Scientist: The target is a GrpE protein homolog from malvids, possibly a single domain of it: MTEKQLAEVFRKFGVEKFDPTNEPFDPHRHNAVFQVPDNSKPPGTVAHVLKAGYMLYDRVIRPAEVGVTQDQNNDSAADTSDKGSEA

The starting design is a 90-residue minibinder: SEAAAKLARLKEYAEVLILMEEFLQKNRPEYLSSEGDRRELREDLRGARMLARAFYEYAKGQPAFRADTELWNRFLEKKAGIERLAREHQ

What does the site look like?

Colleague: The target offers a hydrophobic patch of L6, V9, F10, F13 and V15, with acidic E3 at its edge. A second stretch, Y54 through R62, mixes nonpolar and charged side chains. The binder's first two helices cover both. Every structure and binding change here is a computed prediction, not a measurement.

Scientist: Binder V16, in helix 1, rests against target F10, V15 and Y54. Could V16->N give the binder a tighter hold?

Colleague: No, a looser hold is predicted. The asparagine can't be placed with confidence, but a polar amide probably suits these nonpolar neighbours poorly.

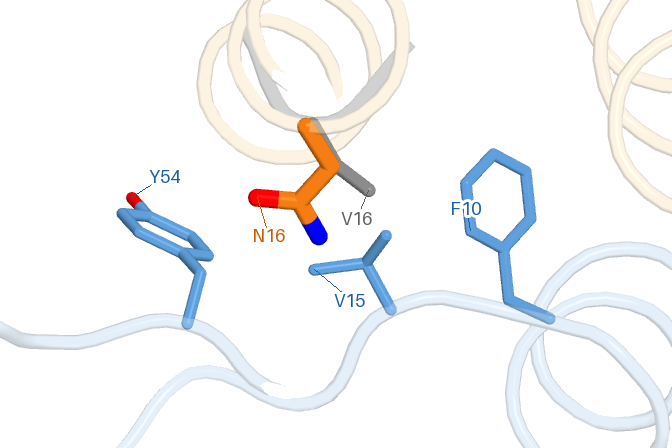
V16->N beside target F10, V15 and Y54, with the old side chain gray, the new one orange and target residues blue. Throughout, dashed lines are the polar contacts of just the one model drawn; the discussion ignores those that don't recur across predictions.

Scientist: In helix 2, L51 touches target V9, F10 and F13. Does L51->A improve binding, or is it a liability?

Colleague: It improves predicted binding, and this mutant becomes the working design. Alanine keeps only target F10, while binder A54 gains target V9. A smaller side chain may let the helix settle more comfortably.

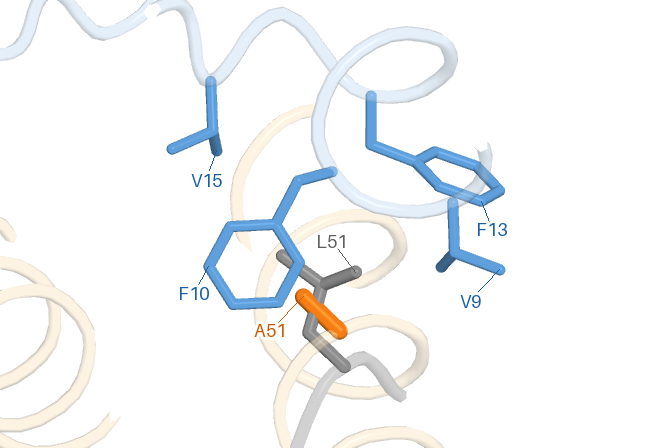
L51->A with target V9, F10, F13 and V15.

Scientist: Helix 1's Y13 lies against target E3, L6 and F10. What's the verdict on Y13->G?

Colleague: Unfavourable, with weaker binding expected. Glycine only grazes target F10. Removing the ring likely uncovers hydrophobic surface, and glycine may also loosen the helix.

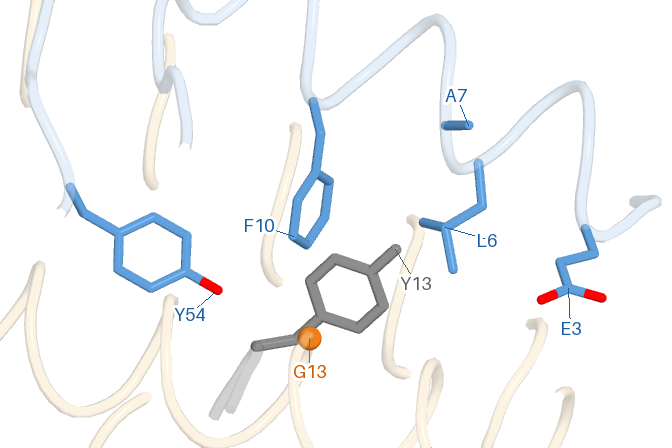
Y13->G with target E3, L6, A7, F10 and Y54.

Scientist: M20, further along that helix, contacts target V15. Tell me what M20->I does to affinity.

Colleague: It raises predicted affinity, so the mutation is kept. Isoleucine reaches both V15 and I61 on the target, suggesting that its branched shape fits between them better.

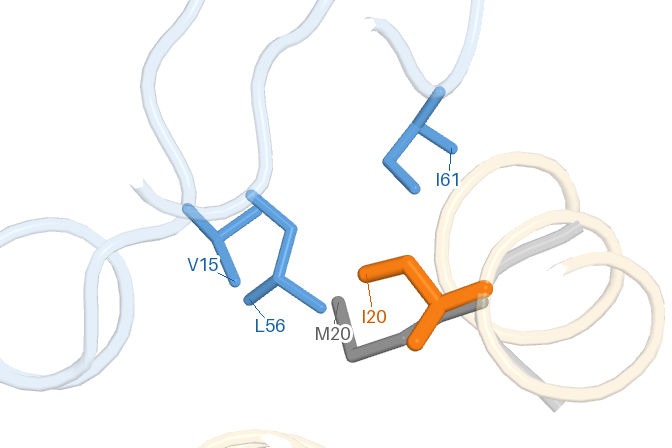
M20->I with target V15, L56 and I61.

Scientist: M50 in helix 2 leans on target F13. Could M50->Y tighten the hold?

Colleague: No, the modelled hold is looser. Tyrosine meets target V9 instead, and binder I20 loses target V15. Flexible methionine may follow this surface better than a rigid ring.

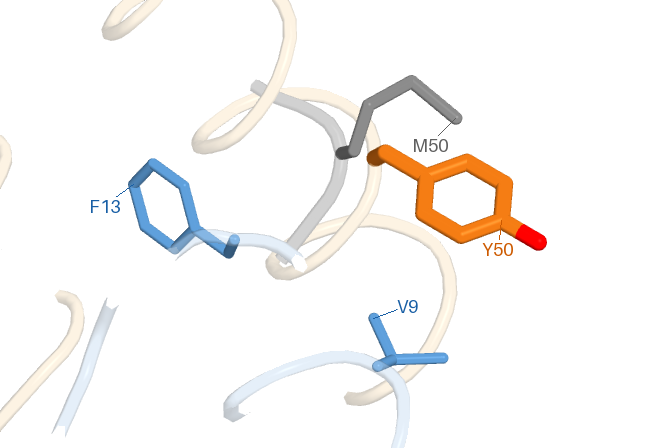
M50->Y with target V9 and F13.

Scientist: Back to binder Y13, on target E3, L6 and F10. Is Y13->W an improvement or a liability?

Colleague: Neither; it's predicted to be neutral, so tyrosine stays. Tryptophan retains those contacts and adds target A7. Either aromatic ring apparently covers enough of the patch.

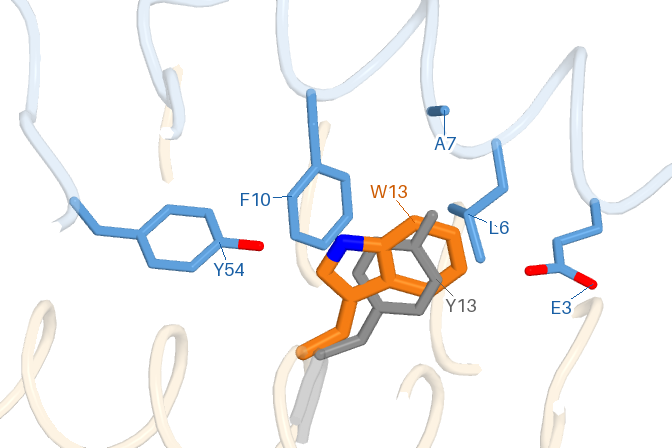
Y13->W with target E3, L6, A7, F10 and Y54.

Scientist: F55, in helix 2, sits against target L6 and F10. What's the verdict on F55->V?

Colleague: Neutral. Computed binding is about the same, and phenylalanine remains. Valine touches only target F10, but binder V16 regains that residue too, so shifts nearby may compensate.

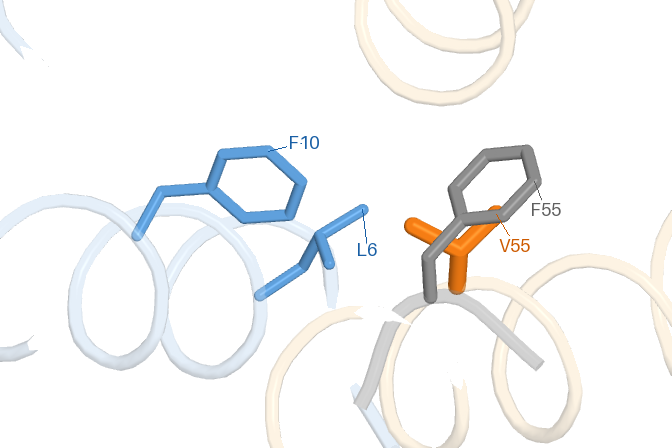
F55->V with target L6 and F10.

Scientist: Binder A51 touches target F10. What does A51->Y do to affinity?

Colleague: It lowers predicted affinity sharply. Tyrosine contacts target F10 and F13, but binder L17 loses target F10, and binder E12 loses its salt bridge to target R62. Since alanine also beats leucine, bulk here probably pushes the interface out of alignment.

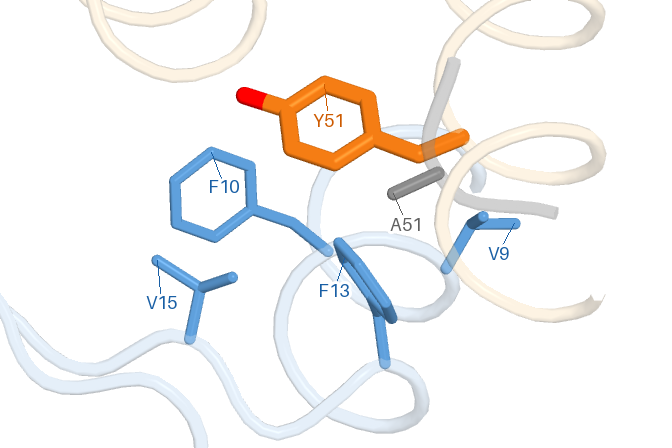
A51->Y with target V9, F10, F13 and V15.

Scientist: R9 in helix 1 forms a salt bridge with target E3. Could R9->E strengthen the grip?

Colleague: No, the predicted grip is weaker. The mutation puts two negative charges close together, likely turning attraction into repulsion.

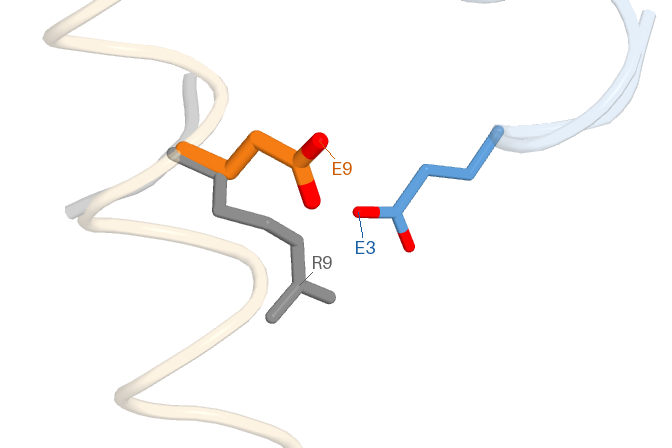
R9->E with target E3.

Scientist: L24, also in helix 1, just brushes target L56. Does L24->E help binding, or is it a liability?

Colleague: It's a predicted liability. Glutamate makes the same marginal contact, which doesn't explain the decline. Binder E40 does stop nestling against target R59, but the cause remains unclear.

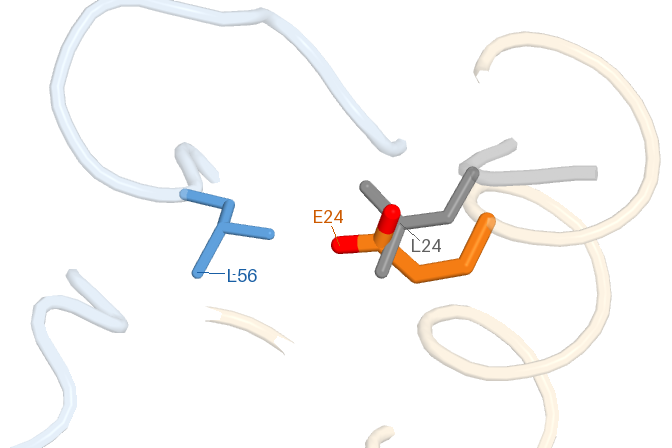
L24->E with target L56.

Scientist: Its neighbour F23 rests on target R59 and I61. What's the verdict on F23->D?

Colleague: Favourable: modelled binding improves, and D23 joins the working design. Aspartate keeps both contacts and forms a salt bridge with target R59, while binder E40 loses its own. This may be a better position from which to pair with that arginine.

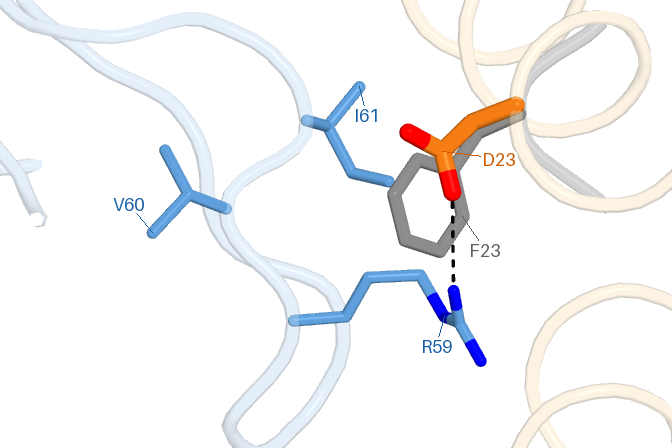
F23->D with target R59, V60 and I61.

Scientist: E43 in helix 2 hardly reaches target Y57. Tell me what E43->R does to affinity.

Colleague: It raises computed affinity and is carried forward. Arginine lies against target Y57 and forms a salt bridge with target D58. Its length and positive charge both seem to suit this loop.

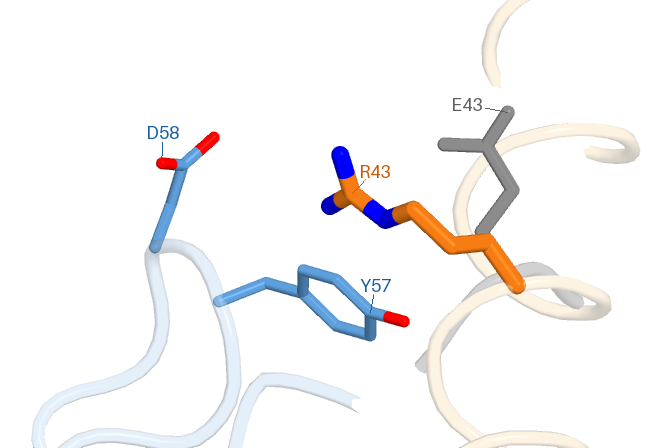
E43->R with target Y57 and D58.

Scientist: Helix 1's L17 contacts target F10. Could L17->V give a tighter hold?

Colleague: No, the predicted hold stays similar, and leucine is retained. Valine scarcely meets target F10, but new hydrogen bonds, from binder E12 and Y13 to target Y54 and E3 respectively, may offset that.

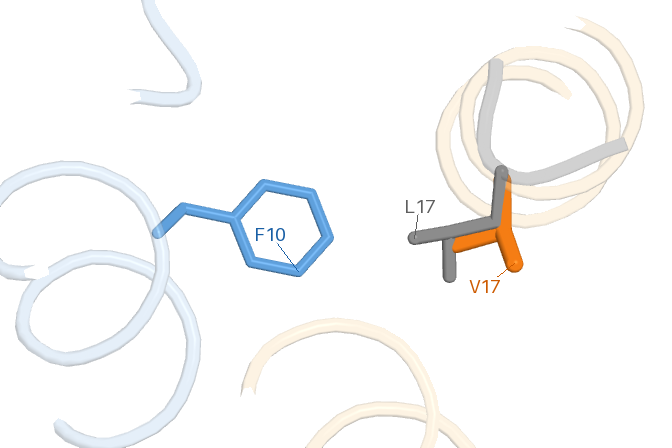
L17->V with target F10.

Scientist: G47 in helix 2 only skims target F13, L56 and Y57. Does G47->Y improve binding, or is it a liability?

Colleague: It's a severe liability in the prediction. Tyrosine presses on target F13 and Y57, but binder R43 loses its salt bridge, and binder I20 and L24 each lose a contact. The ring probably wedges the surfaces apart.

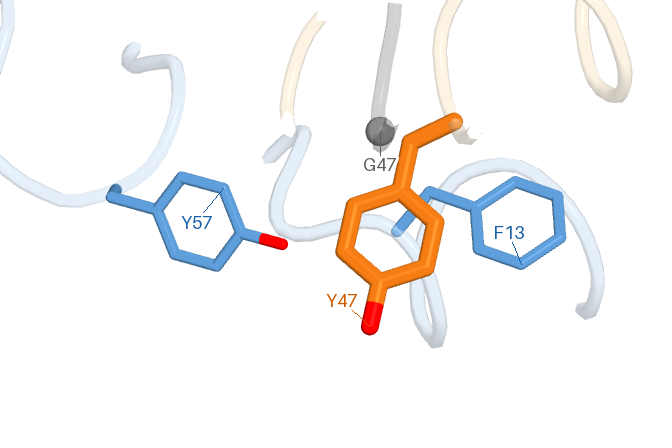
G47->Y with target F13 and Y57.

Scientist: D44, on the same helix, has a salt bridge to target R59. What's the verdict on D44->M?

Colleague: Neutral, with little change in expected binding, so aspartate stays. Methionine lies along target L56 and R59. That packing may balance the loss of salt bridges here and at binder R43.

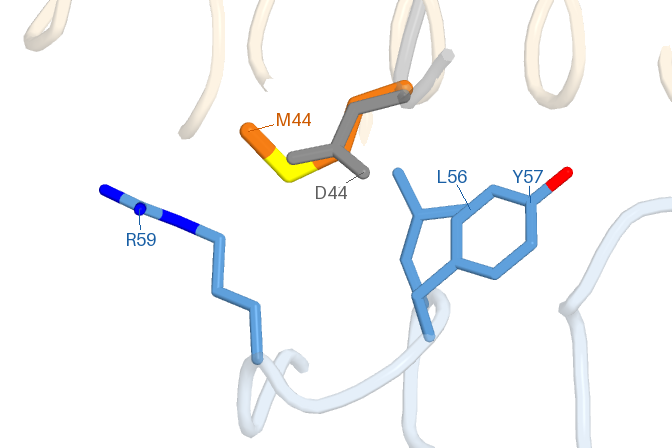
D44->M with target L56, Y57 and R59.

Scientist: Binder R9 still pairs with target E3. What does R9->M do to affinity?

Colleague: It leaves predicted affinity about the same, and arginine remains. Methionine touches target E3, as binder K6 now does. The salt bridge looks dispensable, so glutamate's penalty here more likely comes from repulsion.

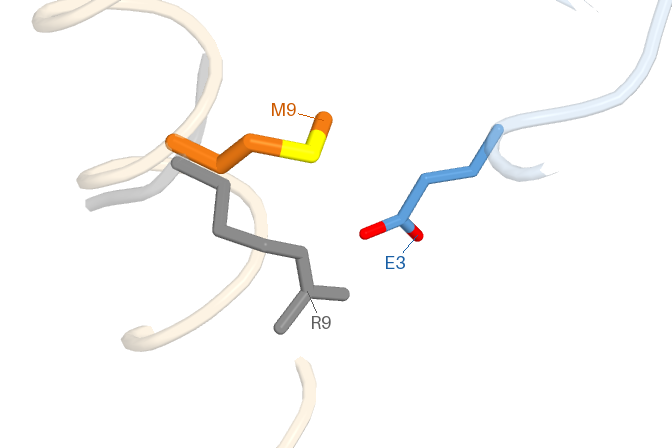
R9->M with target E3.

Scientist: Which variant ranks highest overall?

Colleague: The one carrying M20->I + F23->D + E43->R + L51->A. It is predicted to bind far better than the start, with a confidently modelled interface: SEAAAKLARLKEYAEVLILIEEDLQKNRPEYLSSEGDRRELRRDLRGARMAARAFYEYAKGQPAFRADTELWNRFLEKKAGIERLAREHQ

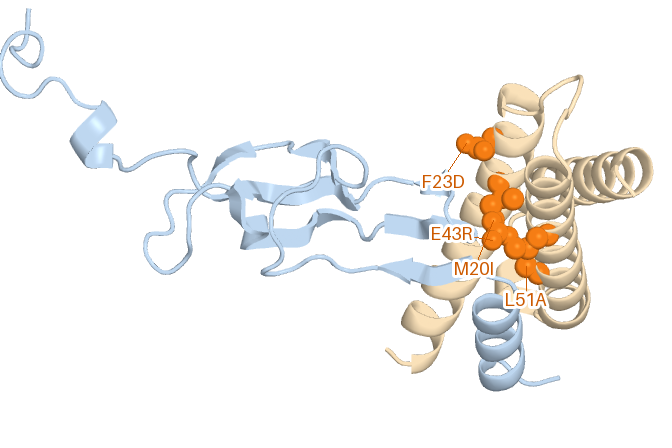
The whole final complex, with the target pale blue, the binder pale orange and side chains that differ from the start as orange spheres.

Scientist: So what does this target want from a binder?

Colleague: The predictions favour hydrophobic cover for the target's helical patch. Binder Y13 and F55 meet target L6 and F10, binder M50 meets target F13, and binder Y58 covers the target's N-terminal end. Position 13 works with tyrosine or tryptophan, while 17 and 55 each tolerate valine. Nearby, valine suits binder position 16, and isoleucine at 20 spans target V15 and I61.

Around that core, they favour complementary charges: binder D23 for target R59, and binder R43 for target D58. Binder E12 also pairs with target K17 and R62, though no mutant tests it. The salt bridges from binder positions 9 and 44 can each give way to methionine.

They disfavour glycine at binder position 13, asparagine at 16, glutamate at 9 or 24, and tyrosine at 50. Above all, they favour small residues where helix 2 faces the target, with glycine at 47 and alanine at 51. Tyrosine at either position adds local contacts, yet greatly weakens predicted binding.